Reading a nanobody interface with a NIPSNAP protein

The target is a NIPSNAP domain-containing protein from Mycobacteriales, possibly a single domain of it. The site combines helical surface, nearby loop residues and a strand whose backbone is available for hydrogen bonding.

Target sequence: MSVYQWRTYTLRDAQALRTYKDEIYPRHLSTAGEFGITLHGIWTSPDETDHRLYVLASYPDGADLESLEKAYMQSPGFHRDMEGMDPTCIMGVTATRLDPSTGSPLT

Starting nanobody: QLQLVESGGGLVQAGGSMRLSCAASGFDYTYFVGWHRQAPGKQRELVAKIFARIISYDDSVKGRFTISRDNTKNTVYLQMNSLKVEDTAVYYCAAFALYRGIWRTYWGQGTQVTVSS

In silico complex, binder last:
């Protein structure tokens, strides 16, 4: 079974969120896949004051998530993805680890 | 203690040189972003970026400032040459850093650079 994370990225303002969600984050789909990281969904809130990007990701069974994330973030692909982004616009990233429950369509 | 500490600021005459340092401590991993500055009455502005294997500079400092990194010391530097009065500002380093499973943007407290004519 895959290991899942609900990830929340807090952006400084609405413009930073638009840049991140429309220009930067979609690039991760391919580069993250090379590390076995699957992006199942990428969402924003309809609340205009909520400057967060919400992501459901999964990782290979048995993965050390902190080590894998660090390896991905040091990769050439990740660095290319981040071209054109001011990373100080990302105020913080939090993640909640989740395991599939009985009957979950994602396992 | 988690911190980014800038050093090397002070008073310098126009045409002079100065080197700023920013050392990170206490983080599980540090991903330096670069240097910003804030002059009195102005907004903080990006001066030099070292993120994503790309080094870039604001046009106002290009050719005069050089950013570099020493990963063994967990430190980023800003070499400032041919300084002008308009370079007077508080200089801040920034990093995207990991601590206890959470990534956040951190800023140093700033170091004053004053260029006199």
């Amino acid at each position: 079974m895959s290991v899942y994370q609900w990830r929340t990225y807090t952006l400084r303002d609405a413009q930073a969120l638009r840049t991140y969600k429309d220009e930067i984050y979609p690039r991760h789909l391919s580069t993250a896949g090379e590390f076995g990281i699957t992006l199942h969904g990428i969402w924003t809130s309809p609340d205009e004051t909520d400057h967060r990007l919400y992501v459901l990701a999964s990782y290979p069974d048995g993965a050390d998530l902190e080590s894998l994330e660090k390896a991905y973030m040091q990769s050439p692909g990740f660095h290319r993805d981040m071209e054109g982004m001011d990373p100080t616009c990302i105020m913080g990233v939090t993640a909640t680890r989740l395991d599939p429950s009985t009957g979950s369509p994602l396992t | 203690q988690l911190q980014l500490v800038e050093s090397g600021g002070g008073l310098v005459q126009a045409g002079g040189s100065m080197r700023l340092s920013c050392a990170a401590s206490g983080f599980d991993y540090t991903y330096f972003v670069g240097w910003h500055r804030q002059a009195p009455g102005k907004q903080r502005e990006l001066v030099a970026k070292i993120f994503a294997r790309i080094i870039s500079y604001d046009d106002s400092v290009k050719g005069r400032f050089t950013i570099s990194r020493d990963n063994t010391k967990n430190t980023v530097y800003l070499q400032m040459n041919s300084l002008k009065v308009e370079d007077t500002a508080v200089y801040y380093c920034a990093a995207f850093a990991l601590y206890r499973g959470i990534w956040r943007t951190y800023w140093g407290q700033g170091t004053q650079v004053t260029v006199s004519s």

Nothing here is measured: all structures and effects on binding are computed predictions. Numbering runs sequentially along each chain, without an antibody scheme.

At the start, the binder's CDR1 and CDR2 loops lie mainly against the target's helices, while CDR3 also pairs with the strand at target Met91 and Val93. Each candidate makes one mutation in the running best, initially the starting nanobody, and the mutation is carried forward only if it scores higher.

The first candidate changes tyrosine 31 to alanine in CDR1 and scores about level with the start. The tyrosine rests on target Met73 and hydrogen bonds to its backbone and to target His79, whereas alanine keeps no lasting contact. The contacts do not explain why this loss costs so little.

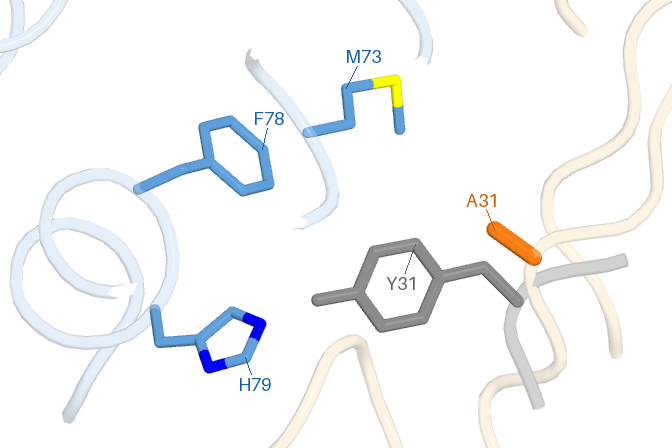
Tyrosine 31 to alanine, with the old side chain gray, the new one orange, and target Met73, Phe78 and His79 blue. Here and below, any dashes link polar atoms that lie close in one sampled model; a bond that most other predictions lack is treated as absent in the text.

Mutating phenylalanine 96 to leucine in CDR3 is predicted to diminish binding. The ring lies against target Met73 and Ile90, which leucine only grazes. Both side chains are hydrophobic, so the difference probably comes from reach and shape.

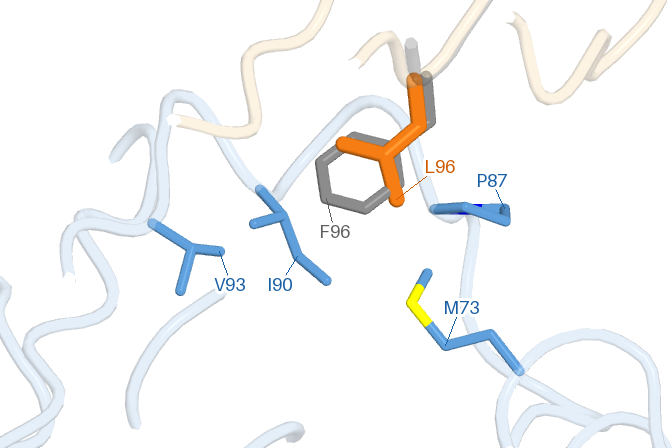
Phenylalanine 96 to leucine, beside target Met73, Pro87, Ile90 and Val93.

Changing threonine 105 to arginine, also in CDR3, is expected to give a much weaker binder. Threonine sits against target Thr88, hydrogen bonds to the backbone of target Ile90, and pairs its own backbone with target Met91. With arginine, the binder cannot be placed reliably. A long, charged side chain may not fit where the backbones approach so closely.

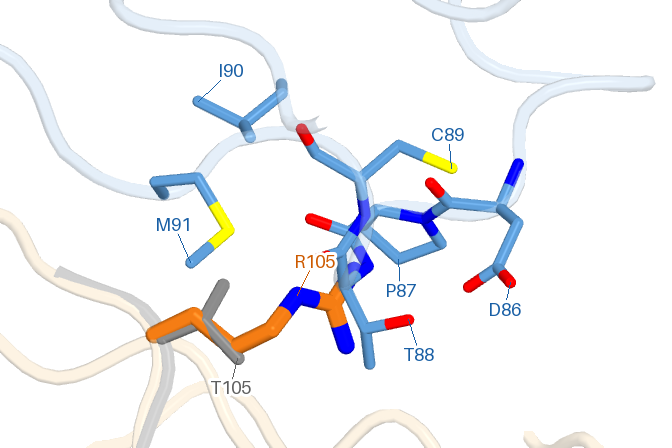
Threonine 105 to arginine, overlaid on the earlier design's pose near target Thr88, Ile90 and Met91.

Next door, arginine 104 to glycine leaves predicted binding about the same. Either residue only brushes target Met91 and Gly92, which suggests that the arginine side chain contributes little.

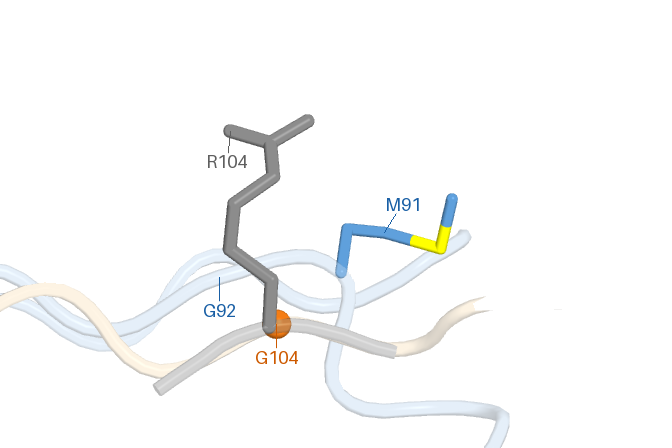
Arginine 104 to glycine, beside target Met91 and Gly92.

The candidate with arginine 104 to proline scores far below the running best and has no dependable bound arrangement. Since glycine is tolerated, the lost side chain is an unlikely cause. Proline restricts the backbone and lacks an amide hydrogen, so it may distort the stretch in which binder residues 103 and 105 pair with the target strand.

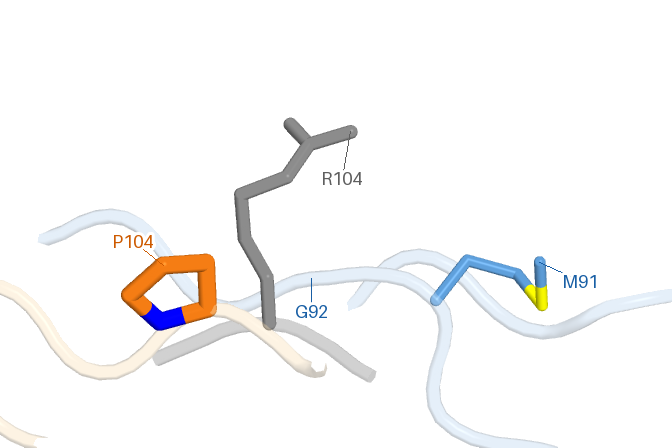
Arginine 104 to proline, beside target Met91 and Gly92.

Mutating threonine 105 to tyrosine is predicted to diminish binding greatly. Threonine's contacts with target Thr88, Ile90 and Met91 give way to an uncertain placement. Tyrosine retains a hydroxyl, but carries it at the far end of a ring that is probably too bulky here.

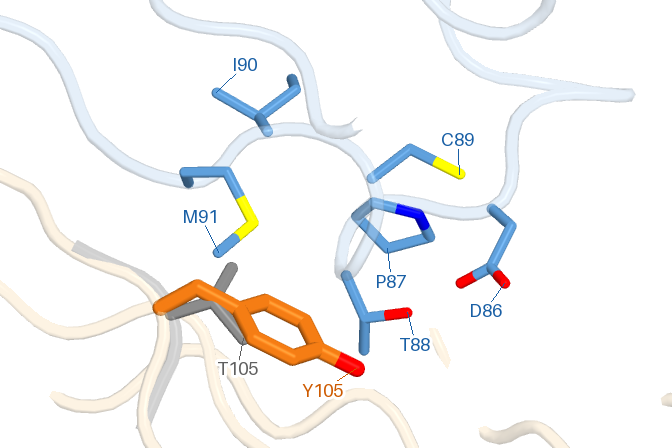
Threonine 105 to tyrosine, overlaid on the earlier design's pose near target Thr88, Ile90 and Met91.

In CDR2, arginine 53 to glycine is predicted to boost binding, and this candidate becomes the running best. Arginine leans on target His79, while glycine has no persistent partner, so the contacts alone do not account for the gain. Glycine's backbone freedom may let the loop settle more comfortably.

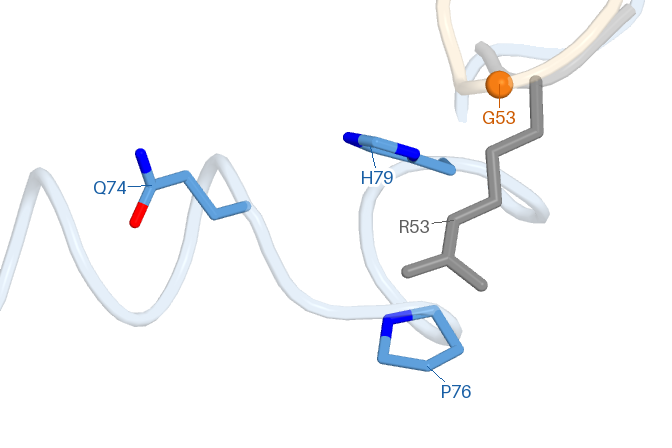
Arginine 53 to glycine, near target Gln74, Pro76 and His79.

With Gly53 in place, changing leucine 98 to asparagine in CDR3 gives a candidate that scores far lower. Leucine lies against target Glu66, and the variant yields no trustworthy complex. Even a charged residue such as glutamate has a hydrocarbon stem, which plausibly suits leucine better than a polar amide.

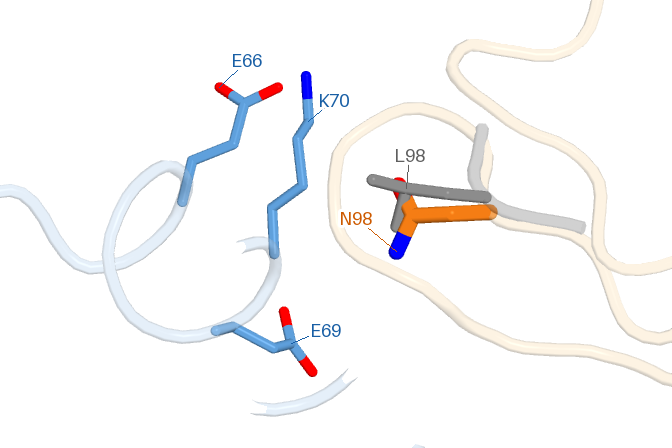
Leucine 98 to asparagine, near target Glu66, Glu69 and Lys70.

The candidate with threonine 105 to asparagine is expected to be a much weaker binder. Its position on the target is unresolved, so threonine's bonds to target Ile90 and Met91 cannot be assumed to survive. Asparagine is polar and only modestly larger, which suggests tight limits on size or hydrogen bond geometry.

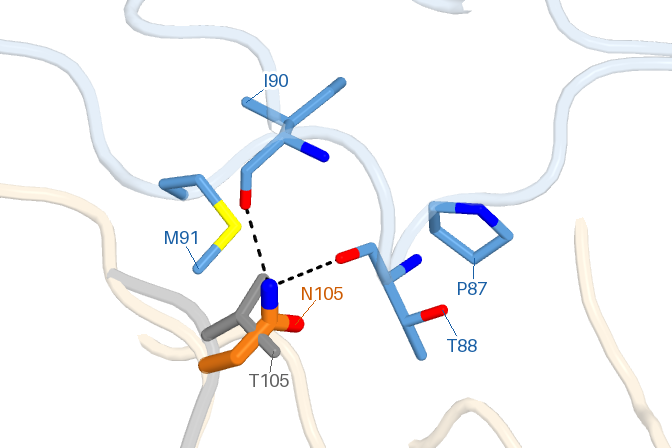
Threonine 105 to asparagine, beside target Pro87, Thr88, Ile90 and Met91.

Mutating threonine 105 to serine is predicted to boost binding greatly, and Ser105 joins Gly53 in the running best. Serine keeps threonine's contacts and adds a hydrogen bond to the backbone of target Thr88. Elsewhere, binder Tyr31 gains contact with target Phe78, binder Phe32 replaces Val33 against target Pro87 and Thr88, and binder Phe96 leaves target Met73. Dropping a methyl group while keeping the hydroxyl may allow closer seating, an inference consistent with all the larger residues tried here.

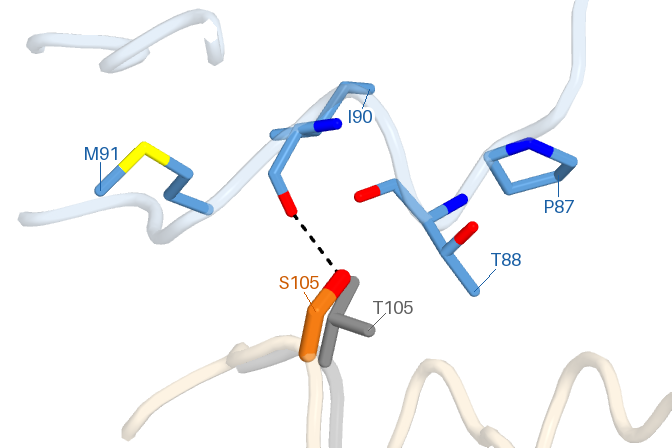
Threonine 105 to serine, beside target Pro87, Thr88, Ile90 and Met91.

In CDR1, tyrosine 29 to leucine scores about level with the new running best, so tyrosine stays. Leucine still rests on target Lys70 but gives up the packing and hydrogen bond with target Gln74. Those interactions appear dispensable.

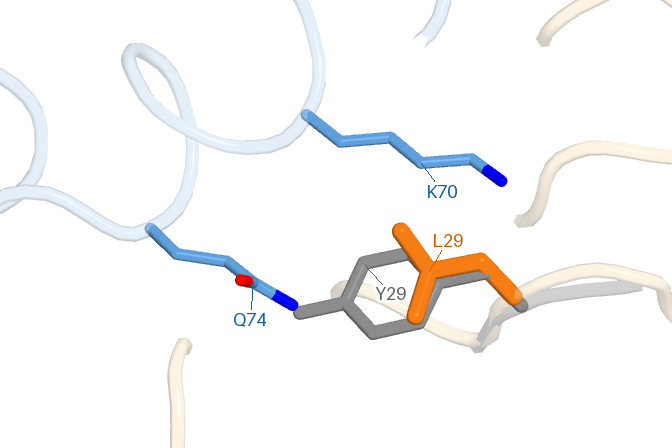
Tyrosine 29 to leucine, near target Lys70 and Gln74.

Changing tryptophan 103 to asparagine in CDR3 is predicted to diminish binding sharply. Tryptophan covers target Glu69, Met73 and Val93, hydrogen bonds to Glu69, and pairs backbones with Val93. Asparagine retains only the backbone pairing. Binder Phe96 regains target Met73, while binder Tyr31 loses its bond to that residue's backbone. Strand pairing apparently cannot make up for the loss of a broad ring bridging helix and strand.

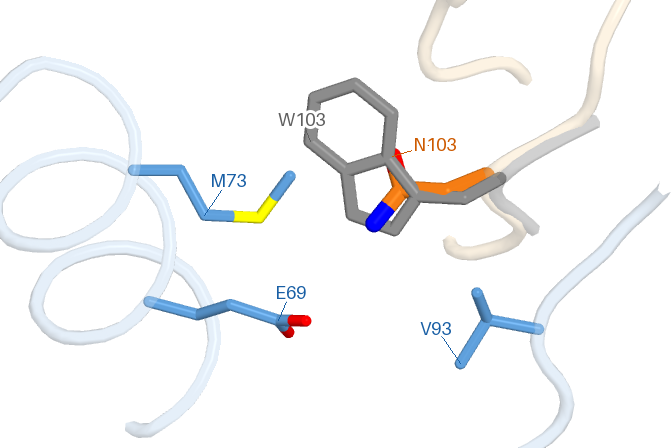
Tryptophan 103 to asparagine, beside target Glu69, Met73 and Val93.

The candidate with tyrosine 31 to valine scores far below the running best. Tyrosine now lies against target Met73 and Phe78 and bonds to the Met73 backbone, whereas valine holds no steady contact. Binder Val33 displaces Phe32 at target Pro87 and Thr88, binder Phe96 loses Pro87, and the backbone of binder Ala52 gains a bond to target His79. Alanine is tolerated at position 31 in the starting design, so either the ring matters more after the intervening mutations or valine's branched shape carries its own cost.

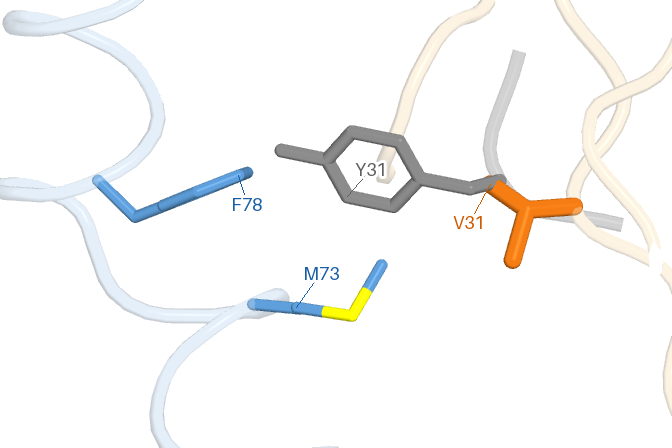
Tyrosine 31 to valine, beside target Met73 and Phe78.

Mutating phenylalanine 32 to leucine in CDR1 is expected to give a much weaker binder. The ring's contact with target Pro87 and Thr88 disappears, and binder Tyr31 loses target Phe78. These neighboring binder rings may help to position each other.

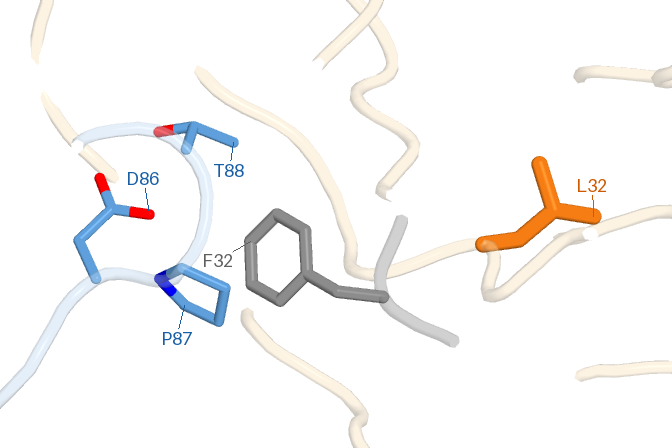
Phenylalanine 32 to leucine, near target Asp86, Pro87 and Thr88.

At the same position, phenylalanine 32 to serine scores below the running best. Serine still touches target Pro87, but both it and the binder's framework Trp107 lose target Thr88. The penalty is milder than for leucine, so hydrophobicity alone does not explain the preference, and shape probably matters.

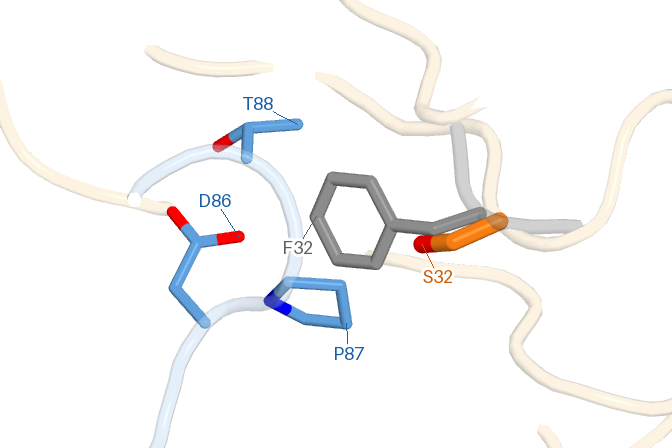
Phenylalanine 32 to serine, near target Asp86, Pro87 and Thr88.

Changing tryptophan 103 to tyrosine is predicted to diminish binding. Tyrosine preserves the backbone pairing and the contact with target Met73 and Val93, but neither touches nor bonds to target Glu69. The loss is smaller than with asparagine, suggesting that an aromatic ring does part of the job and tryptophan's larger indole completes it.

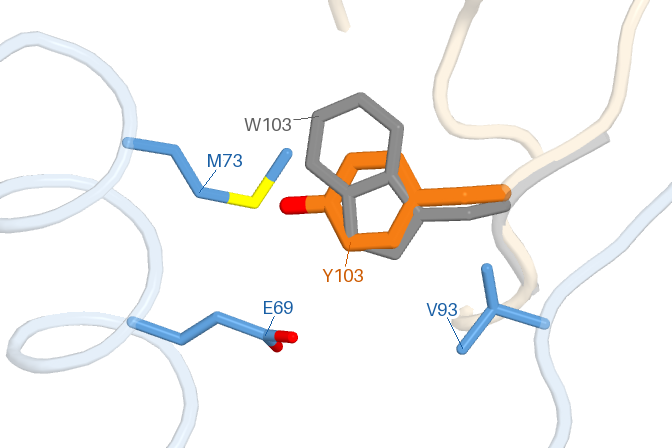
Tryptophan 103 to tyrosine, beside target Glu69, Met73 and Val93.

The candidate with tyrosine 31 to lysine is expected to bind far more weakly, and no reliable complex emerges. The tyrosine's partners, target Met73 and Phe78, are nonpolar and probably a poor setting for a flexible, charged side chain.

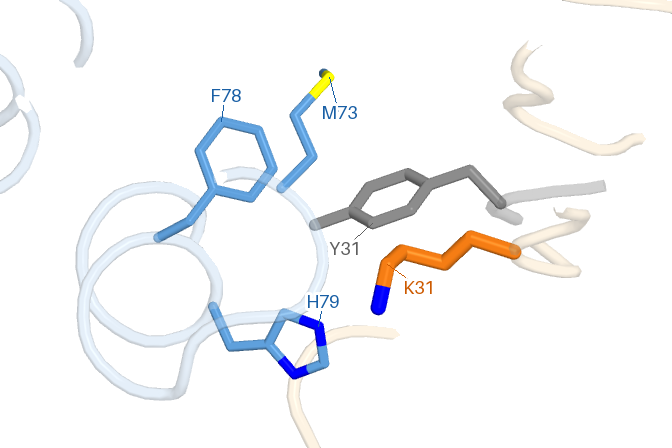
Tyrosine 31 to lysine, near target Met73, Phe78 and His79.

In CDR2, phenylalanine 51 to glutamate scores above the running best and is carried forward. Phenylalanine lies against target His79, Met82 and Pro87, with its backbone bonded to His79. Glutamate keeps only Pro87. Binder Tyr31 also reaches target Pro87 but loses its bond to the Met73 backbone, and binder Tyr29 loses its bond to target Gln74. No salt bridge appears, and the contacts offer no clear explanation for the gain.

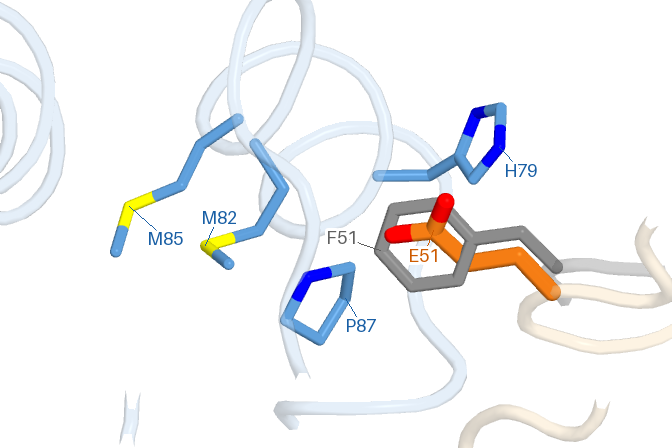
Phenylalanine 51 to glutamate, near target His79, Met82, Met85 and Pro87.

The best design of the series combines arginine 53 to glycine, threonine 105 to serine and phenylalanine 51 to glutamate. It scores far above the start, and its interface is predicted with confidence.

Final nanobody: QLQLVESGGGLVQAGGSMRLSCAASGFDYTYFVGWHRQAPGKQRELVAKIEAGIISYDDSVKGRFTISRDNTKNTVYLQMNSLKVEDTAVYYCAAFALYRGIWRSYWGQGTQVTVSS

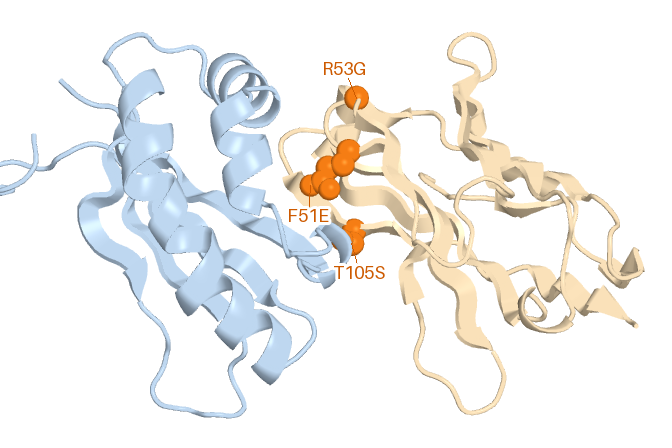
The final complex, with the target pale blue, the binder pale orange and the side chains that differ from the start as orange spheres.

Against this target, the predictions favor a CDR3 that pairs its backbone with target Met91 and Val93. Binder position 105 does best with serine's small hydroxyl side chain, and position 103 with tryptophan spanning target Glu69, Met73 and Val93. Binder Phe96 supplies nonpolar contact with target Pro87 and Ile90, as binder Leu98 does with target Glu66 and Lys70. Once Gly53 and Ser105 are present, aromatic residues are favored at binder positions 31 and 32, facing target Met73, Phe78, Pro87 and Thr88. In CDR2, glutamate at 51 and glycine at 53 are preferred despite touching less of the target, while leucine at 29 and glycine at 104 are tolerated in the other loops.

The predictions argue against residues larger than threonine at binder position 105, proline at 104, asparagine at 98, valine or lysine at 31, and smaller replacements for the rings at 32, 96 and 103.